Side-chain requirements of an antibody Fv directed at ThiS

The surface covered by this antibody Fv is a patch of short strands and loops on the thiamine biosynthesis protein ThiS from Micrococcaceae, where small hydrophobic side chains lie beside polar and charged ones. All structures and outcomes here come from computational prediction, not measurement, and real binding may differ.

The target sequence is MQQIEFILNTEAATVPAGSTVRELLAAHLGKSIGTDGRASDGSRLGVAVAVDSAVVPRSGWNDFELKPGHRVELVTAAQGG

The starting design is VH: QVQLQQSGAELVKPGASVKLSCKASGYDIELYFLYWVKQRPGQGLEWIGEILAAFDYTNFNEKFKSKATLTVDKSSSTAYMQLSSLTSEDSAVYYCTRGSSFEYWGQGTLVTVSA VL: DIQMTQSPASLSVSVGETVTITCRASENVHKMVAWYQQKQGKSPQLLVYAASYLEDGVPSRFSGSGSGTQYSLKINSLQSEDFGSYYCQHSISKPWTFGGGTKLEIK

The predicted pose of the binder on its target:
Amino acid sequence: MQQIEFILNTEAATVPAGSTVRELLAAHLGKSIGTDGRASDGSRLGVAVAVDSAVVPRSGWNDFELKPGHRVELVTAAQGG
Amino acid sequence: QVQLQQSGAELVKPGASVKLSCKASGYDIELYFLYWVKQRPGQGLEWIGEILAAFDYTNFNEKFKSKATLTVDKSSSTAYMQLSSLTSEDSAVYYCTRGSSFEYWGQGTLVTVSA
Amino acid sequence: DIQMTQSPASLSVSVGETVTITCRASENVHKMVAWYQQKQGKSPQLLVYAASYLEDGVPSRFSGSGSGTQYSLKINSLQSEDFGSYYCQHSISKPWTFGGGTKLEIK
């Protein structure tokens, strides 16, 4: 029920307290993402996640809890040409 | 503890290129954004761009997009910035920095472009 | 790009005085503002992040404040080691930009 405020890329954003990087990413991309960090539809996500300028590896997305004041950056790798 | 050690001063001619280095210690260089900043005398500070080596990601201030190239050599924990087609406007001190609030700064590298 | 308009450009003040330096952002930067001190011939050093949080080791006579587009750095009871240049910087969107700087000199 409580919301926390953080920065997502260039904007202020909110999520319920206790939300993880996995849950944020799923909502942001509009995709279901498993606890292993893989999209449920089999598609490649093509994103890296950094919190406060440090990478959160895909294997840690489900365990990384967002906190008030975090700066979350979604970094996309180049897709094809 | 985090340290950023930059290469020594450069005196170069217009039209040449220069490659500046920034050796990182105390952390894994590929897992953190590293930033580069330009300071010309009397003109303050400009953000050049960023690199996240684990994902081959770079992003540049549009002003520097065709001027600067950023790379990281993971084995030596060293970041590089190459500046091309040098002009007198490129004479400056260049810093590498780490942290989303630039908590860590290298000592700076003076580049002087002189005919 | 978001512009940071810093004022004043310079100040001539005495030890023991209180100084306020201001930055105005051209749009809302959501408190993503840092303040740096730079002494002659040295790298900048972080003083304040997220508008109001003091970096570890920074004396408590420094304080930051602000929200929206208006931000300030205050130095109470100025000491001789506080002379140098000061810069604000926003980090809400790329490119991150700096204010033009404030040179703080002994009167």
């Amino acid at each position: 029920m409580q919301q926390i405020e953080f920065i997502l890329n260039t904007e202020a954003a909110t999520v319920p307290a206790g939300s993880t990087v996995r849950e944020l990413l799923a909502a942001h991309l509009g995709k279901s993402i498993g606890t292993d960090g893989r999209a449920s539809d089999g598609s490649r996500l093509g994103v890296a996640v950094a919190v406060d300028s440090a990478v959160v590896p895909r294997s840690g997305w489900n365990d990384f809890e967002l906190k008030p004041g975090h700066r979350v950056e979604l970094v996309t790798a180049a897709q094809g040409g | 503890q985090v340290q950023l050690q930059q290469s020594g001063a450069e005196l170069v001619k217009p039209g040449a290129s220069v490659k500046l280095s920034c050796k990182a210690s105390g952390y894994d260089i590929e897992l953190y954004f590293l930033y580069w900043v330009k300071q010309r005398p009397g003109q303050g500070l400009e953000w050049i761009g960023e690199i996240l080596a684990a994902f081959d990601y770079t992003n540049f201030n549009e002003k520097f997009k065709s001027k600067a190239t950023l790379t990281v050599d993971k084995s030596s924990s060293t970041a590089y910035m190459q500046l091309s087609s040098l002009t007198s406007e490129d004479s400056a001190v260049y810093y590498c920095t780490r942290g989303s609030s630039f908590e860590y700064w290298g000592q700076g590298t003076l580049v002087t472009v002189s005919a | 790009d978001i512009q940071m308009t810093q004022s004043p450009a310079s100040l001539s003040v005495s030890v023991g005085e209180t100084v306020t330096i201001t930055c105005r952002a051209s749009e809302n930067v959501h408190k993503m503002v840092a303040w740096y001190q730079q002494k002659q011939g040295k790298s900048p050093q972080l003083l304040v992040y997220a508008a109001s949080y003091l970096e570890d080791g920074v004396p408590s006579r420094f304080s930051g404040s602000g929200s929206g587009t208006q931000y300030s750095l205050k130095i109470n009871s100025l000491q001789s080691e506080d002379f140098g240049s000061y810069y604000c910087q926003h980090s809400i969107s790329k490119p991150w930009t700096f204010g033009g700087g404030t040179k703080l000199e002994i009167k």

Binder residues are marked HC (heavy chain) or LC (light chain), and all others belong to the target. Numbering runs sequentially along each chain rather than by an antibody scheme. Initially, the heavy chain forms backbone hydrogen bonds with Ser53 and Val55 and packs around them, while the light chain meets Ile7, Thr10, Arg71 and Glu73. Each variant is compared with its parent, the best design so far.

The LC I92H variant, modelled in complex with the target, is seemingly a weaker binder. In CDR-L3, isoleucine packs against Ile7 and Thr10, whereas histidine hydrogen-bonds to the Thr10 backbone. That polar bond apparently does not repay the lost nonpolar contact.

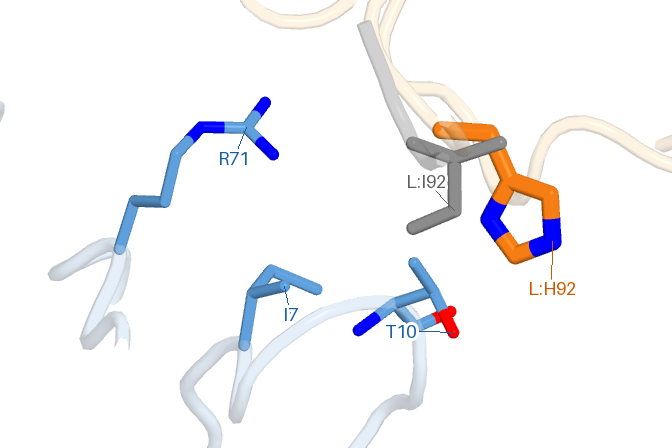
LC I92H near Ile7, Thr10 and Arg71, with the old side chain in gray, the new in orange and target residues in blue. In every panel, a dashed line is a polar contact in that particular model; the description keeps to bonds found in a majority of the models.

The thing to know about HC L52P is that it is predicted to weaken the interaction. The CDR-H2 leucine rests on Val55, but the proline variant cannot be placed with confidence. Proline shortens the side chain and constrains the backbone, either of which could disturb this fit.

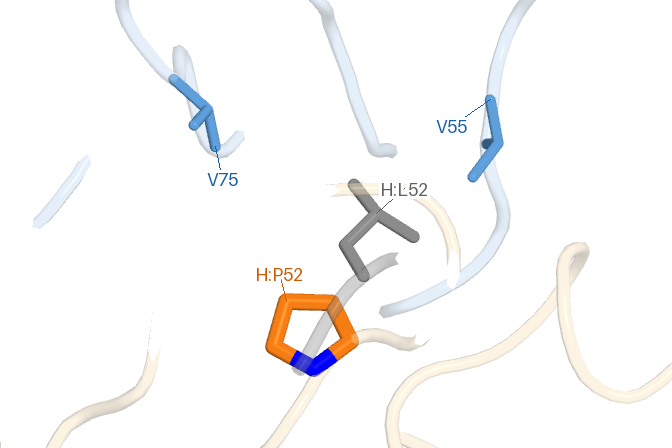
HC L52P with target residues Val55 and Val75.

The computed outcome of HC G99L for target engagement is a large loss. This CDR-H3 glycine only grazes Ser53, and leucine leaves the complex without a reliable arrangement, perhaps because there is no room for a side chain.

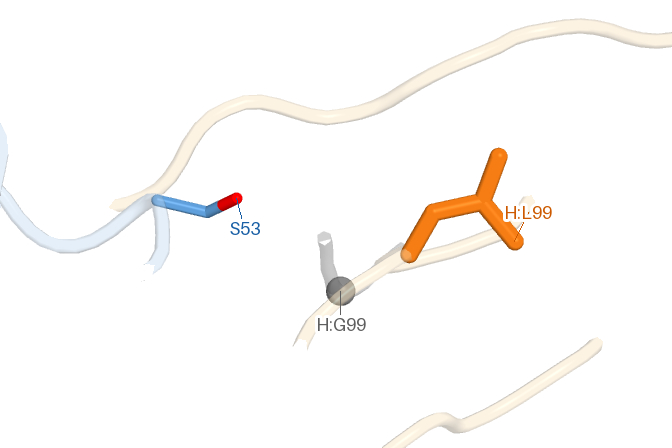
HC G99L beside the target's Ser53.

With HC G99A, predicted binding deteriorates sharply against the parent. A single methyl group, added where glycine skims Ser53, is enough to make the pose uncertain. The space may be very tight, or the loop may need a backbone conformation that only glycine adopts easily.

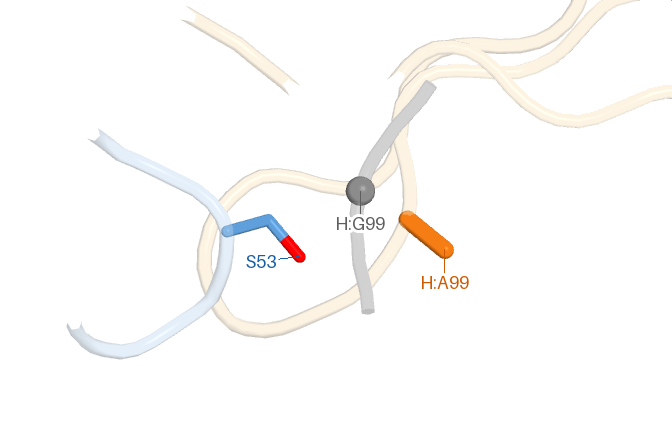
HC G99A and the target's Ser53.

Following LC H30L, the Fv is expected to bind about as strongly as before. The CDR-L1 histidine brushes Ile7 and Ala12, and leucine packs against both and against Glu11. The added contact brings no evident benefit, so the parent keeps histidine.

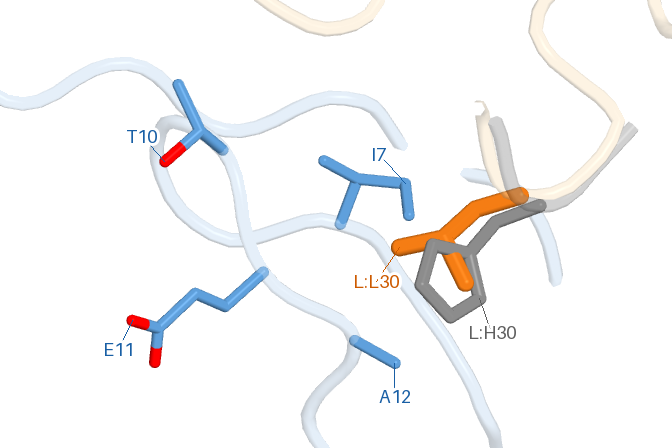
LC H30L among target residues Ile7, Thr10, Glu11 and Ala12.

The HC F33L variant is, as modelled, a much weaker binder. In CDR-H1, phenylalanine lies against Ala50 and Ser53 while its backbone hydrogen-bonds to that of Ser53. Leucine yields no dependable pose, suggesting that hydrophobicity cannot replace the ring's particular shape.

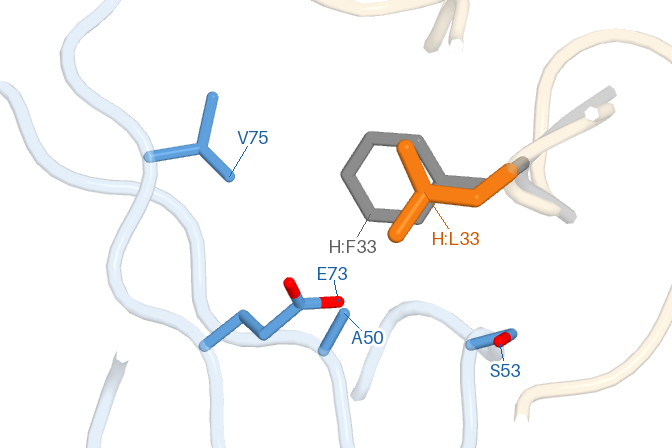
HC F33L with target residues Ala50, Ser53, Glu73 and Val75.

HC G99F is predicted to weaken the interaction greatly. The faint glycine contact with Ser53 again gives way to an unresolved complex. Since small, branched and aromatic replacements all fare alike, the position probably needs glycine itself.

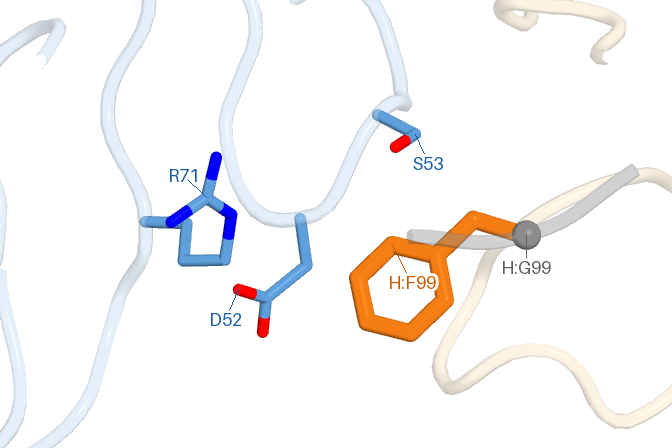
HC G99F near target residues Asp52, Ser53 and Arg71.

The expected outcome of HC Y35M is a loss of binding. The CDR-H1 tyrosine lies at the fringe of Ser53 and Glu73, and methionine keeps no consistent contact with the target. The rigid ring may support the binding site more than its light contacts imply.

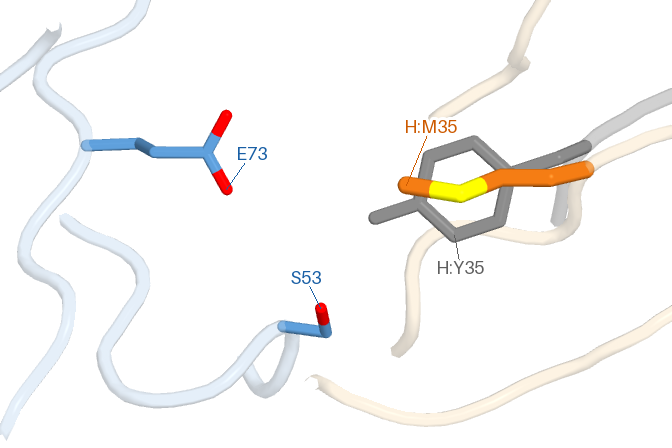
HC Y35M with target residues Ser53 and Glu73.

With HC S100N, computed binding improves over the parent. The CDR-H3 serine packs against Asp52 and Arg71. Asparagine keeps the Asp52 contact and adds a hydrogen bond to Arg71 and a backbone hydrogen bond with Ser53. Its longer amide side chain plausibly suits this polar patch, and the variant becomes the parent.

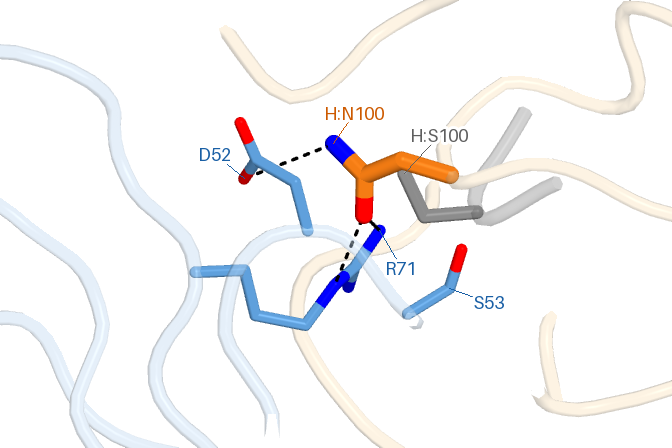
HC S100N among target residues Asp52, Ser53 and Arg71.

Following HC F33W, the Fv is predicted to bind far more weakly. In the new parent, phenylalanine meets Glu73 as well as Ala50 and Ser53, whereas tryptophan produces no trustworthy arrangement. The larger indole probably overfills the site.

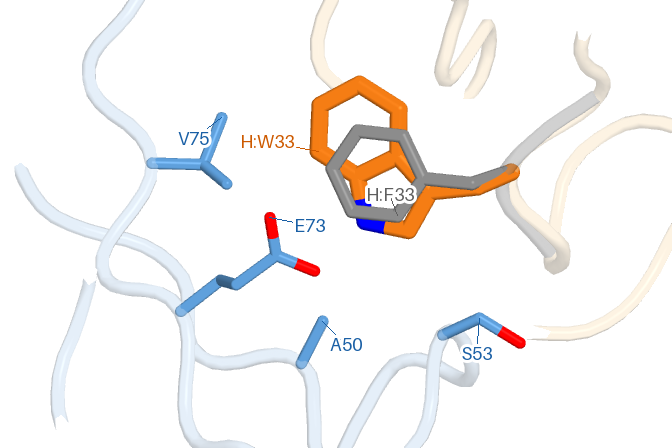
HC F33W laid onto the parent's pose, with target residues Ala50, Ser53, Glu73 and Val75.

The modelled HC N100G variant is seemingly a weaker binder. Glycine makes backbone hydrogen bonds with Ser53 and Arg71, but the asparagine's packing on Asp52 and side-chain bond to Arg71 are gone. LC Ser91 also loses its backbone bond with Arg71. The amide therefore appears to contribute something that the main chain cannot.

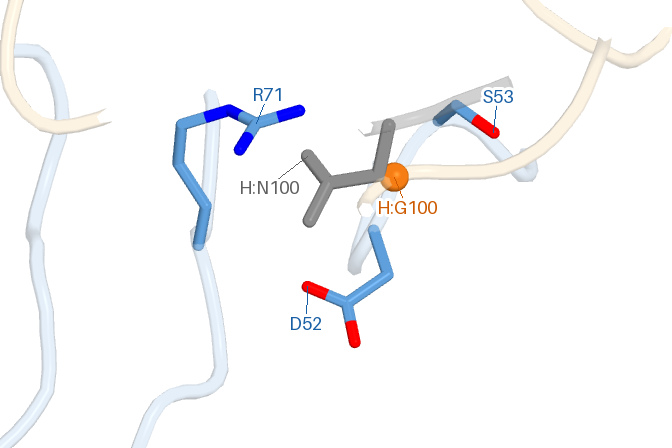
HC N100G beside target residues Asp52, Ser53 and Arg71.

HC L31M is predicted to strengthen the interaction. At this CDR-H1 position, both residues pack on Val55 and form a backbone-to-backbone hydrogen bond with it, while elsewhere HC Asn100 gains packing against Arg71. Flexible methionine may settle more easily, although the unchanged local contacts do not explain the gain. The substitution is carried forward.

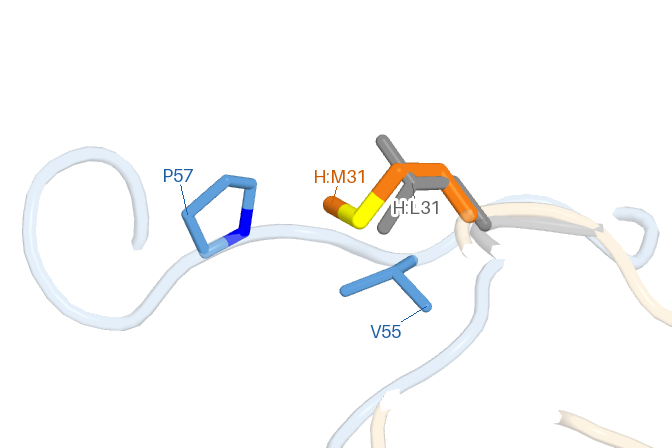
HC L31M with target residues Val55 and Pro57.

The computed outcome of HC F33Y is a large loss. Tyrosine retains the contacts with Ala50, Ser53 and Glu73, including the backbone bond, but HC Phe55 shifts from Val55 to Val47. The hydroxyl may be hard to accommodate and displace the neighbouring loop, though such similar contacts hardly account for so large an effect.

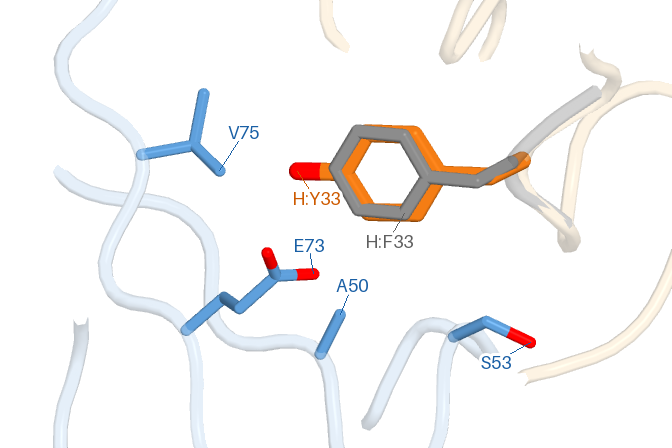
HC F33Y among target residues Ala50, Ser53, Glu73 and Val75.

With HC Y35L, predicted binding falls far below that of the parent. Tyrosine here makes only glancing contact with Ser53, yet leucine leaves the docking in doubt. Together with the methionine result, this suggests that an aliphatic chain cannot supply the support of the phenolic ring.

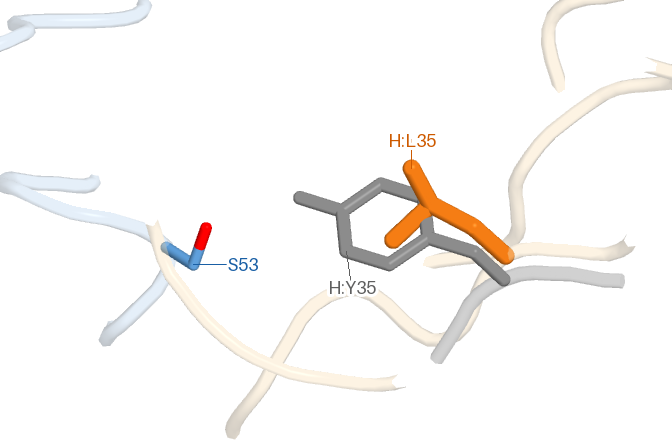
HC Y35L next to the target's Ser53.

Following LC W96E, the Fv is expected to bind more strongly. The CDR-L3 tryptophan scarcely reaches Arg71, whereas glutamate forms a salt bridge with it. HC Tyr35 gains a hydrogen bond to Arg71, and LC His30 packs on Ile7. In exchange, HC Asn100 loses its packing on Arg71, LC Ser91 loses its side-chain bond to it, and the like-charged LC Lys94 now lies close by. Charge pairing seems to outweigh these costs, and this variant becomes the parent.

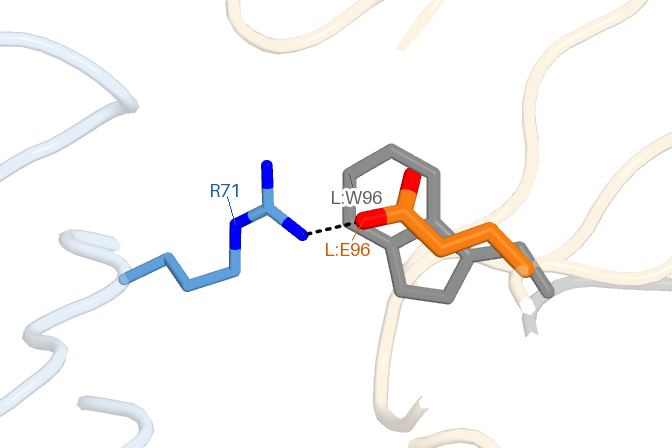
LC W96E with the target's Arg71.

The HC Y32D variant is modelled as a much weaker binder. Aspartate, like the CDR-H1 tyrosine, packs on Ala54, but HC Asn100 loses its backbone bond with Ser53 while HC Tyr35 gains a hydrogen bond to that serine. A short, charged group is probably a poor cover for the alanine methyl and may unsettle the adjacent bonds.

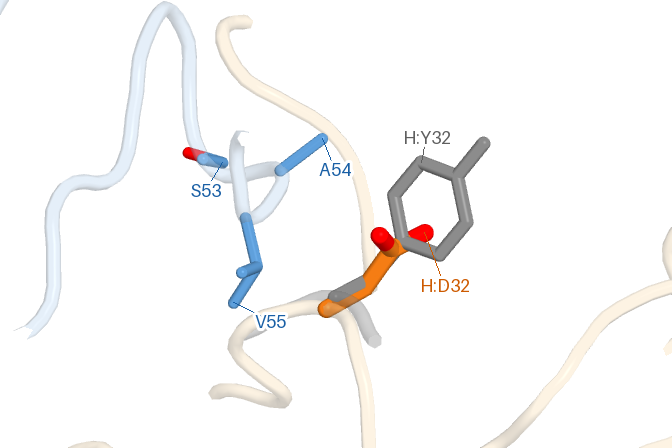
HC Y32D near target residues Ser53, Ala54 and Val55.

HC L52W is predicted to weaken the interaction substantially. Leucine packs on Val55 alone, while tryptophan also reaches Ala48, Val49 and Val75. However, HC Phe55 loses Val55 and HC Tyr35 loses its bond to Arg71, so the extra bulk seems to disrupt its neighbours' contacts.

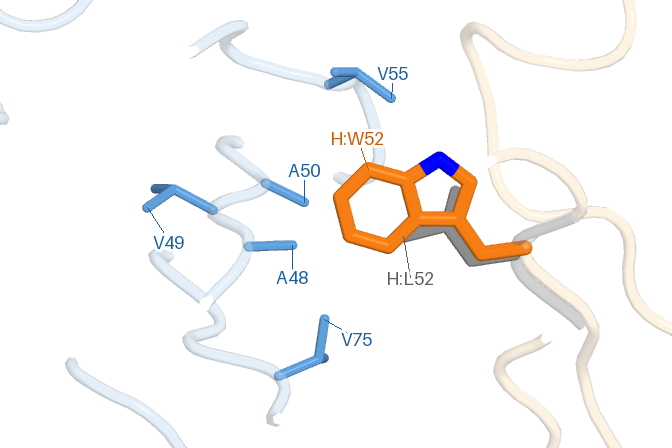
HC L52W among target residues Ala48, Val49, Ala50, Val55 and Val75.

The best design combines HC S100N, HC L31M and LC W96E. It is predicted to bind far better than the starting Fv, and its interface is modelled with confidence.

Its sequence is VH: QVQLQQSGAELVKPGASVKLSCKASGYDIEMYFLYWVKQRPGQGLEWIGEILAAFDYTNFNEKFKSKATLTVDKSSSTAYMQLSSLTSEDSAVYYCTRGNSFEYWGQGTLVTVSA VL: DIQMTQSPASLSVSVGETVTITCRASENVHKMVAWYQQKQGKSPQLLVYAASYLEDGVPSRFSGSGSGTQYSLKINSLQSEDFGSYYCQHSISKPETFGGGTKLEIK

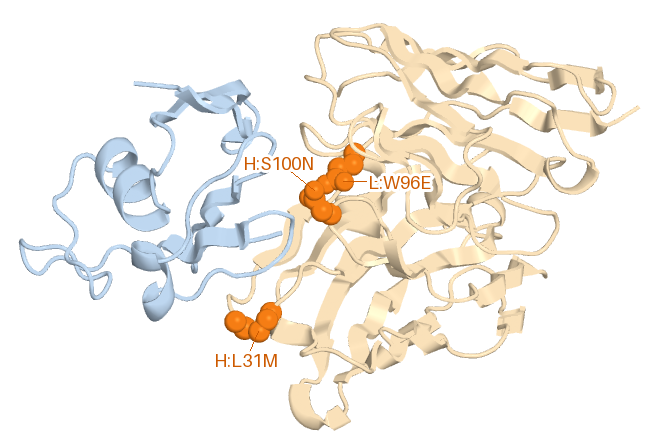
The whole final complex, with the target in pale blue, the binder in pale orange and the side chains that differ from the start as orange spheres.

The predictions favor a binder that fits closely along the target from Ala50 to Val55. HC Met31 and HC Phe33 provide the backbone hydrogen bonds, with methionine preferred to leucine at the former and phenylalanine to leucine, tyrosine or tryptophan at the latter. HC Tyr32 covers Ala54, the medium-sized HC Leu52 joins HC Phe55 on Val55, and HC Gly99 is best left without a side chain.

Around Arg71, the predictions favor polar partners: an amide at HC Asn100, a carboxylate at LC Glu96 and a phenolic ring at HC Tyr35. Nearby, LC Lys94 pairs with Glu73 and LC Ile92 gives nonpolar cover to Ile7 and Thr10, while LC position 30 accepts histidine or leucine. They disfavor added bulk at HC positions 33, 52 and 99, proline at HC position 52, aliphatic replacements for HC Tyr35, and the exchange of packing residues for polar ones at HC position 32 and LC position 92. On this surface, extra contacts seem to help less than chemistry and shape that match the site.